# A nanobody against a Bacteroidota HEAT repeat protein

The target, a HEAT repeat domain-containing protein from Bacteroidota, possibly a single domain of it: MTKAESIKKLLHSNVKEQIVEGLKEFEQHRFVELIPELLHLYEQNDDDINRIIIFLLTNMKQKNGVDILVQSLKTLSSLNKHPELIRVCWENGLNYSSYLDFFAELFTQSSYEIALEAFTVIEENIENANQQQVEACIKVLQNAENNISPMLQSLYKELMLLLEHRINSY

The starting nanobody: QVQLVESGGGLVQAGGSLRLSCAASRSRLSDYLVGWYRQAPGKQRELVADITRSGSTNYADSVKGRFTIARDNAKNTAYLQMNSLKPEDTAVYYCNAALDRDLGFGLWGQGTQVTVSS

Computed backbone of the complex, before any changes:
């Protein structure tokens, strides 16, 4: 049994102490292919386990985990209830510039809390983005303009100014 | 990456005071139990004080009445006020941000030297 398989077995147990042991082993080995398993655990709504998962994702250093994390977030039906999962994407300091359009979609479709976190991911990653990535982000926001909640109007304006400024620098 | 940065250490005469700071750059320190630990040369690292997310404090017997831990969540910083310093307080002081005492997950700073001369 590989170390990754043994960790996955612990994470799939229905015993909290074994799940925590699996999370400690994940911390030691950082197998990015197990990130979907962490998000599956997150949906079980145990506060202690979820605080550990946020800690682990916030402290992720592996650049190759970015794609896996974002794809896992895209499939998470409860994402709009978990602004802390979006916050991970700017707190861990990794490069999310390939996903600005995804965070723009979250901004336009979500509560103020989610929108603020998505805005912050875009803001933190805009200097790393190429022109095509910024243009795709702008297009998402422009297409949603007439449906932006009144609560978000000021933040929408700031986000568009930020993106338009970046476009002019290419 | 998440980083804790200690500051405020230095050389001070016995009976003097120092204020240590622990700042987090990206993580919300309000989510953590924050503790100060110290390690003198050749000794094990020991807990000096900690403060829970709700503000409850705990102190080592050797520092009670002389040291005060506090947190300022708006500045994302925790403090250790050290008064009536003794040569026995000489150590490297480390900040720790933990999820709780029992889960075993947390962050450590690199430490700040405190030296108390007689």
């Amino acid at each position: 049994m590989t170390k990754a398989e043994s960790i996955k077995k612990l994470l799939h147990s229905n015993v909290k102490e074994q799940i925590v042991e699996g999370l400690k082993e994940f911390e030691q080995h950082r197998f990015v292919e197990l990130i979907p398993e962490l998000l599956h655990l997150y949906e079980q709504n145990d506060d202690d386990i979820n605080r550990i998962i946020i800690f682990l994702l916030t402290n992720m250093k592996q650049k190759n985990g970015v794609d896996i994390l974002v794809q896992s977030l895209k499939t998470l039906s409860s994402l709009n209830k978990h602004p802390e999962l979006i916050r991970v994407c700017w707190e861990n300091g990794l490069n999310y510039s390939s996903y600005l359009d995804f965070f723009a979609e979250l901004f336009t479709q979500s509560s103020y809390e989610i929108a603020l976190e998505a805005f912050t991911v875009i803001e933190e990653n805009i200097e790393n983005a190429n022109q095509q990535q910024v243009e795709a982000c702008i297009k998402v926001l422009q297409n949603a303009e007439n449906n932006i909640s009144p609560m978000l109007q000021s933040l929408y304006k700031e986000l568009m100014l930020l993106l338009e400024h970046r476009i002019n620098s290419y | 990456q998440v980083q804790l940065v200690e500051s405020g250490g230095g050389l001070v005469q016995a009976g003097g005071s120092l204020r240590l700071s622990c700042a987090a750059s990206r993580s919300r320190l309000s989510d953590y139990l924050v503790g100060w630990y110290r390690q003198a040369p050749g000794k094990q690292r020991e807990l000096v004080a900690d403060i829970t997310r709700s503000g409850s404090t705990n102190y080592a017997d050797s520092v009670k009445g002389r040291f005060t831990i506090a947190r300022d969540n708006a500045k994302n910083t925790a403090y250790l006020q050290m008064n009536s310093l003794k040569p026995e307080d000489t150590a490297v002081y480390y900040c720790n941000a933990a999820l709780d005492r029992d889960l075993g997950f947390g962050l450590w700073g690199q430490g700040t030297q405190v030296t108390v001369s007689s």

This account relies on computed structures and predicted binding effects, and nothing in it was measured. Residues are numbered sequentially along each chain, without an antibody numbering scheme.

The site was largely helical. Target Leu23, Ile52, Phe55 and Leu56 formed a hydrophobic patch bordered by Lys24, Glu27 and Arg51, and the nanobody's CDR3 covered it with Leu99, Leu103, Phe105 and Leu107. CDR1 reached from target Arg51 and Phe55 to Arg87, Trp90, Glu91 and Glu124, while the nanobody's N-terminus rested against target Asn59 and Lys61.

## The surface around target Phe55 and Arg51

The first variant combined Asp31Asn in CDR1 with Leu107Asn in CDR3, and its predicted affinity was much lower than the starting design's. Asp31 had made a backbone hydrogen bond to target Arg51, and Leu107 had leaned on target Phe55. The variant could not be placed reliably, so its contacts are unknown. Removing a negative charge near an arginine or putting an amide beside an aromatic ring might each have been costly.

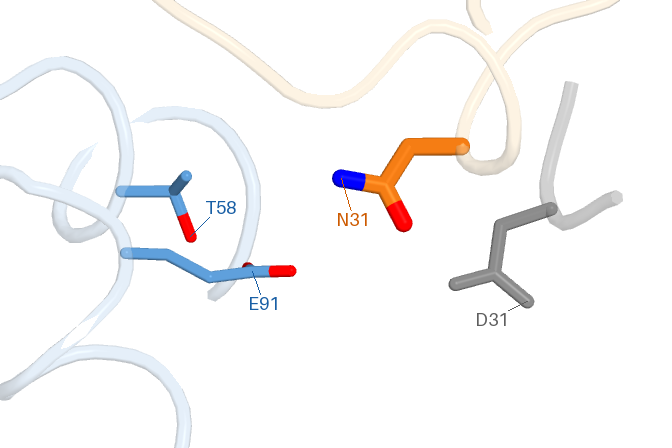
Asp31Asn is shown with target Thr58 and Glu91; in the close-ups the old side chain is gray, the new one orange and the target's residues blue. In every panel, a dashed line is a polar contact in that particular model; the description keeps to bonds found in a majority of the models.

Tyr32Phe in CDR1 together with Gly106Ser in CDR3 gave higher predicted affinity, and this became the best design so far. The ring at position 32 lay against target Phe55 before and after, and position 106 only grazed it in both cases. Shedding a hydroxyl may suit this nonpolar surface, and serine may restrain the loop, but the contacts did not explain the gain.

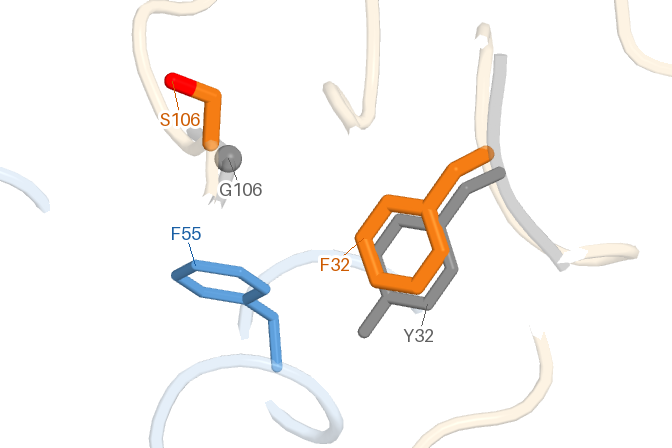
Tyr32Phe and Gly106Ser are shown with target Phe55.

With Phe32Tyr and Leu99Gly, predicted affinity was far lower than for that new best design, and no dependable binding pose emerged. Leu99 had nestled against target Arg51, Ile52 and Phe55, with a backbone hydrogen bond to Arg51. Glycine offers no side chain to fill that space. Since the starting design had held a pose with Tyr32, losing the leucine seemed the likelier cause.

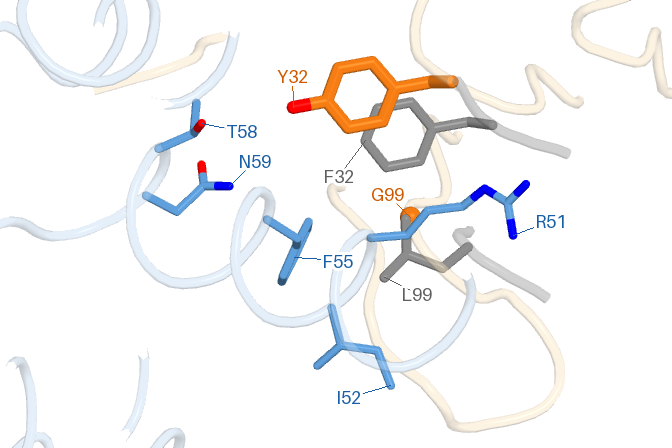
Leu99Gly and Phe32Tyr are shown with target Arg51, Ile52, Phe55, Thr58 and Asn59.

## The hydrophobic patch and its flanks

Arg26Met in CDR1 and Phe105Met in CDR3 together lowered predicted affinity. Arg26 had hydrogen-bonded to the backbone of target Trp90 and lain along Glu91, whereas methionine only brushed Glu91. Phe105 had spanned target Leu23, Lys24, Glu27, Ile52, Phe55 and Leu56. Met105 no longer reached Leu23 or Leu56, although the nanobody's Leu103 picked up target Lys24. A slim, flexible chain probably covers this patch less fully than a ring, but the loss at position 26 may also have counted.

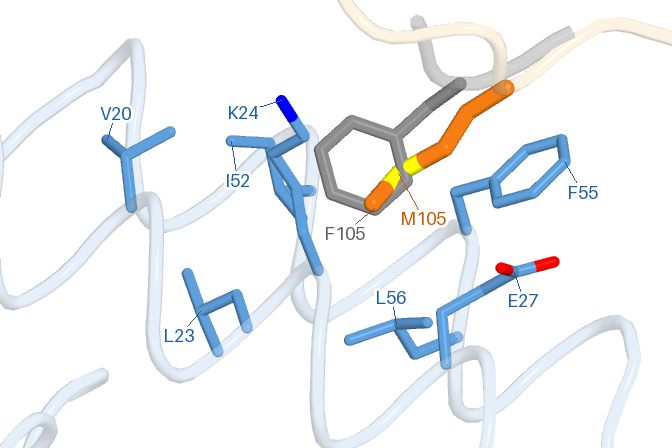
Phe105Met is shown with target residues including Leu23, Ile52, Phe55 and Leu56.

Pairing Arg28Ser in CDR1 with Leu99Ser made predicted affinity much lower and left the binding mode uncertain. Arg28 had touched target Arg87, so serine removed a close pairing of positive charges. Any relief was apparently outweighed, plausibly because a small polar residue could not replace Leu99 against target Ile52 and Phe55.

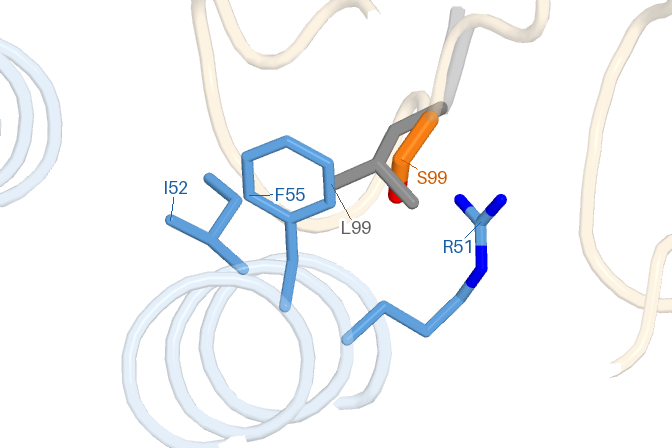
Leu99Ser is shown with target Arg51, Ile52 and Phe55, with the variant laid onto the earlier design's pose.

Leu107Ala, made alone, raised predicted affinity and was carried forward. Alanine kept only a trace of the leucine's contact with target Phe55, and the nanobody's Leu103 lost contact with target Ile52. However, its framework residue Gln1 gained hydrogen bonds to the backbone of target Thr58 and Met60 and settled against Asn59. The smaller side chain may have let the N-terminus seat more closely, so the leucine's own contact was evidently dispensable.

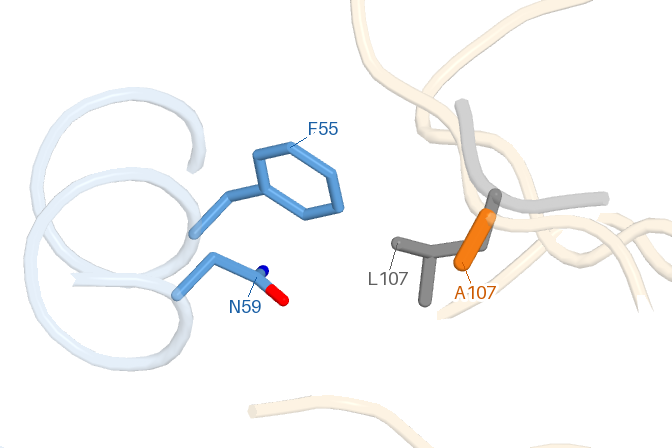
Leu107Ala is shown with target Phe55 and Asn59.

The next variant added Ser27Arg in CDR1 and Phe105Trp to that design, and predicted affinity was sharply lower. Ser27 had scarcely met target Glu91, while Phe105 had sat across the hydrophobic patch. Arginine might in principle pair with the glutamate, and tryptophan offers more nonpolar surface, yet no credible pose resulted. Either larger side chain could have crowded the interface.

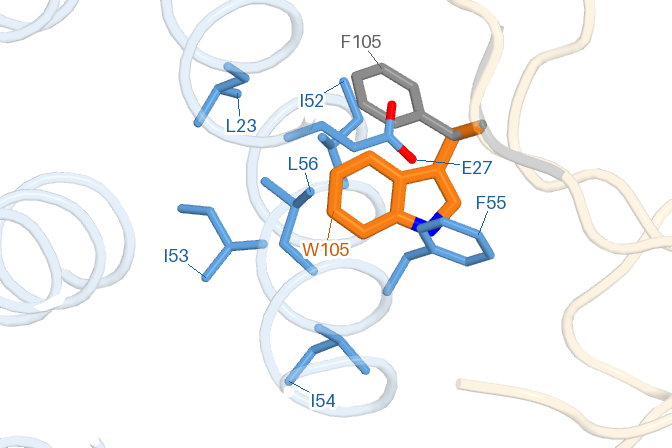
Phe105Trp is shown with target residues including Leu23, Ile52, Phe55 and Leu56, with the variant laid onto the earlier design's pose.

Leu99Met with Asp102Trp, both in CDR3, also gave much lower predicted affinity and no trustworthy placement. Methionine preserved the nonpolar character of Leu99 beside target Arg51, Ile52 and Phe55, but not its branched shape. Asp102 had been just within reach of target Lys24, and tryptophan exchanged its complementary charge for bulk. The two effects could not be separated.

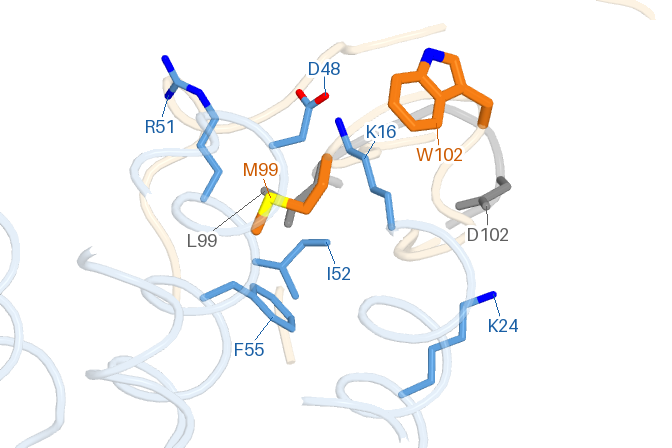
Leu99Met and Asp102Trp are shown with target residues including Lys24, Arg51, Ile52 and Phe55.

## The Glu91 edge and the CDR3 contacts

For Arg26Tyr with Phe32Leu, predicted affinity was far lower than for the best design so far. Tyr26 still lay on target Glu91 but lacked the arginine's hydrogen bond to Trp90 and its salt bridge with Glu124. Leu32 stayed against target Phe55, though without an aromatic face. The nanobody's Gln1 also lost its contact with target Asn59 and a hydrogen bond to the Asn92 backbone, suggesting that the disturbance had spread.

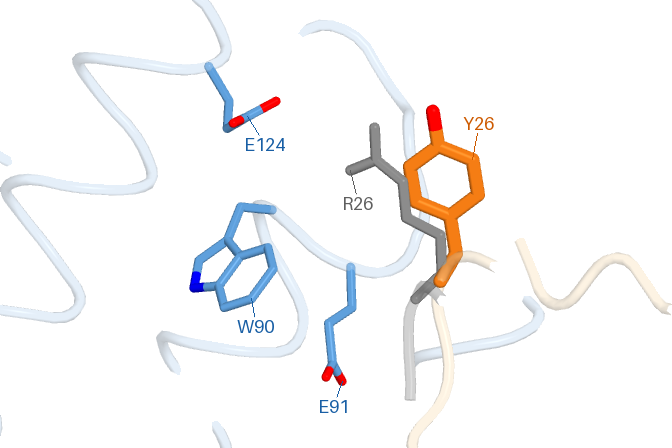
Arg26Tyr is shown with target Trp90, Glu91 and Glu124.

Leu99Phe with Gly104Asn yielded higher predicted affinity, making this the best design so far. Phe99 retained target Arg51 and Ile52 and reached Asp48, giving up Phe55 and the backbone hydrogen bond to Arg51. Gly104 had only skimmed target Glu27, whereas Asn104 rested on Lys24. Elsewhere, the nanobody's Val2 met target Phe55, Ser27 made a backbone hydrogen bond to target Glu91, and Asp31 closed up against target Arg51. A flat ring can lie well along an arginine, and a polar amide suits a lysine's surroundings, so either replacement could have helped.

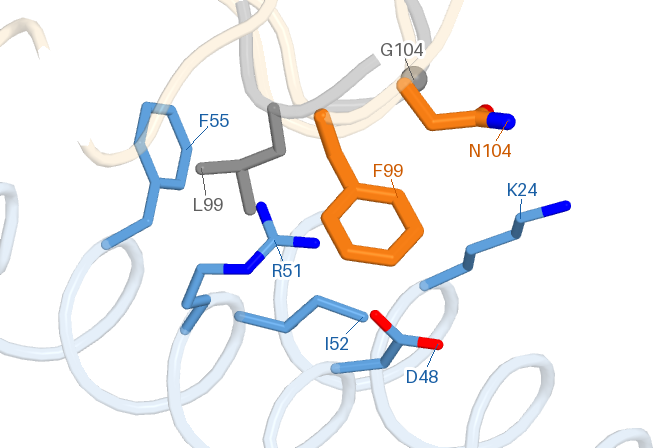
Leu99Phe and Gly104Asn are shown with target Lys24, Asp48, Arg51, Ile52 and Phe55.

Introducing Arg28Trp and Phe99Gln into that design left predicted affinity much lower. Trp28 lay against target Arg87, removing the like-charge pairing. Gln99 still touched target Arg51 and Ile52 but not Asp48, and the nanobody's Asp31 lost both its packing and its hydrogen bond with Arg51. The ring at position 99 may have been supporting this cluster in a way a flexible amide could not.

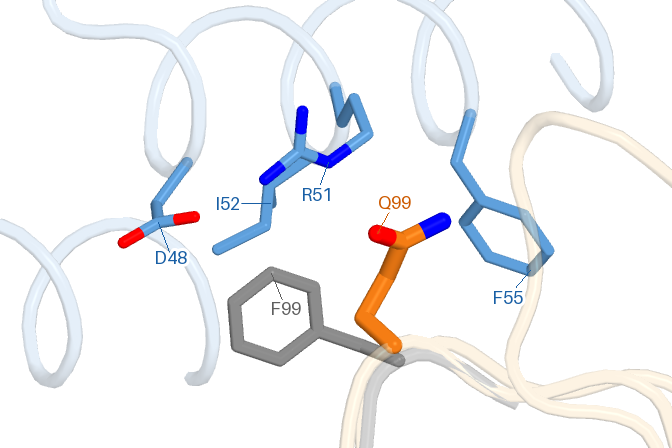
Phe99Gln is shown with target Asp48, Arg51, Ile52 and Phe55.

Arg26Lys and Asn104Ser, though both conservative, produced far lower predicted affinity. Lys26 remained on target Glu91 but made neither the Trp90 hydrogen bond nor the Glu124 salt bridge, so positive charge alone did not reproduce the arginine's contacts. Ser104 hardly reached target Lys24, which instead formed a salt bridge with the nanobody's Asp102. Asp31 also stopped packing against target Arg51. Which of these shifts mattered most was unclear.

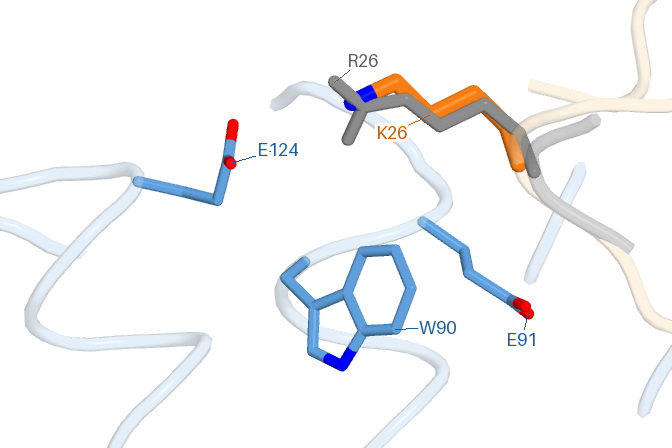
Arg26Lys is shown with target Trp90, Glu91 and Glu124.

When Phe99Asn and Phe105Asn were combined, predicted affinity was much lower and the nanobody had no well-defined position on the target. The two rings had covered the surface from target Asp48 and Arg51 across Ile52 to Leu23 and Leu56. Short polar amides would probably leave much of it uncovered and be costly to bury.

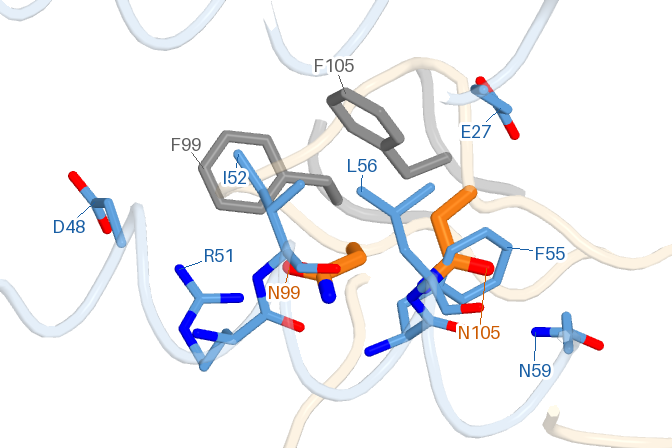
Phe105Asn and Phe99Asn are shown with target residues including Arg51, Ile52, Phe55 and Leu56, with the variant laid onto the earlier design's pose.

## The charged rim at target Glu124, Arg87 and Arg51

Arg26Tyr on its own left predicted affinity essentially unchanged, and the best design so far kept its arginine. Tyrosine gave up the hydrogen bond to target Trp90 and the salt bridge with Glu124, but lay against both Trp90 and Glu91. The nanobody's Arg28 gained a salt bridge with target Glu117, which may have helped compensate. The polar contacts of Arg26 were therefore replaceable here. This cast suspicion on Phe32Leu in the earlier pairing, although that variant had a different CDR3.

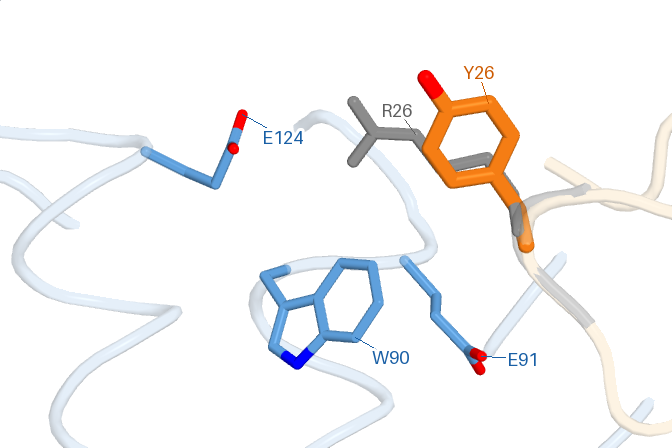
Arg26Tyr is shown with target Trp90, Glu91 and Glu124.

Predicted affinity was lower with Arg28Lys and Phe99Leu. Lys28 kept a positive charge near target Arg87. Leu99 held target Arg51 and Ile52 but fell short of Asp48, while the nanobody's Val2 left target Phe55 and Asp31 lost its hydrogen bond to Arg51. With Asn104 still present, this supported a contribution from Phe99 to the earlier gain, without ruling out a cost from Lys28.

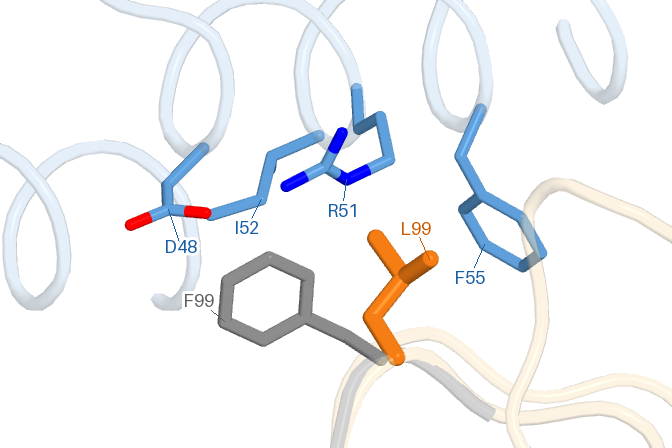
Phe99Leu is shown with target Asp48, Arg51, Ile52 and Phe55.

Asp31Gln together with Arg53Pro in CDR2 resulted in far lower predicted affinity and an unresolved pose. Asp31 had packed against target Arg51 and made a backbone hydrogen bond to it. Arg53 had formed a salt bridge with target Asp47 while touching Arg51 despite their like charges. The replacements removed both of the nanobody's charges here, and proline may also have distorted CDR2.

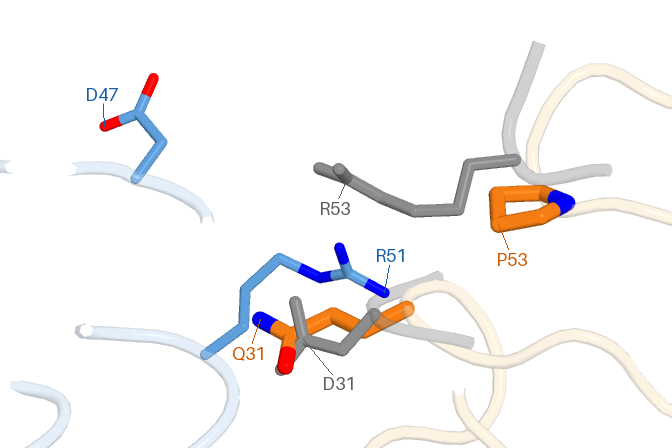
Asp31Gln and Arg53Pro are shown with target Asp47 and Arg51.

## The resulting interface

The best design overall carried Tyr32Phe, Leu99Phe, Gly104Asn, Gly106Ser and Leu107Ala. Its predicted affinity was much higher than the starting design's, and its interface was modelled with confidence.

Its sequence: QVQLVESGGGLVQAGGSLRLSCAASRSRLSDFLVGWYRQAPGKQRELVADITRSGSTNYADSVKGRFTIARDNAKNTAYLQMNSLKPEDTAVYYCNAAFDRDLNFSAWGQGTQVTVSS

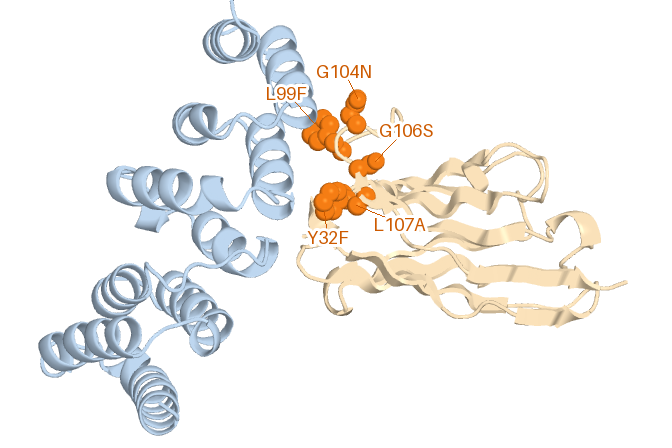
The whole final complex is shown with the target in pale blue, the nanobody in pale orange and the side chains that differ from the start as orange spheres.

The predictions favored phenylalanine at three nanobody positions: 105 across target Leu23, Ile52, Phe55 and Leu56, 99 against target Asp48, Arg51 and Ile52, and 32 against target Phe55. Around this core they favored a small alanine at 107, which may leave room for the N-terminus near target Asn59. The best design also had Asn104 on target Lys24, Asp31 beside target Arg51 and Arg53 paired with target Asp47. At position 26, either arginine or tyrosine suited the target's Trp90 and Glu91 edge.

Only the replacements Leu107Ala and Arg26Tyr were tested alone, so the other preferences are inferences from pairs. With that limit, the predictions argued against small, polar or flexible side chains at 99, departures from phenylalanine at 105, losing the ring at 32, and removing the nanobody's charges around target Arg51.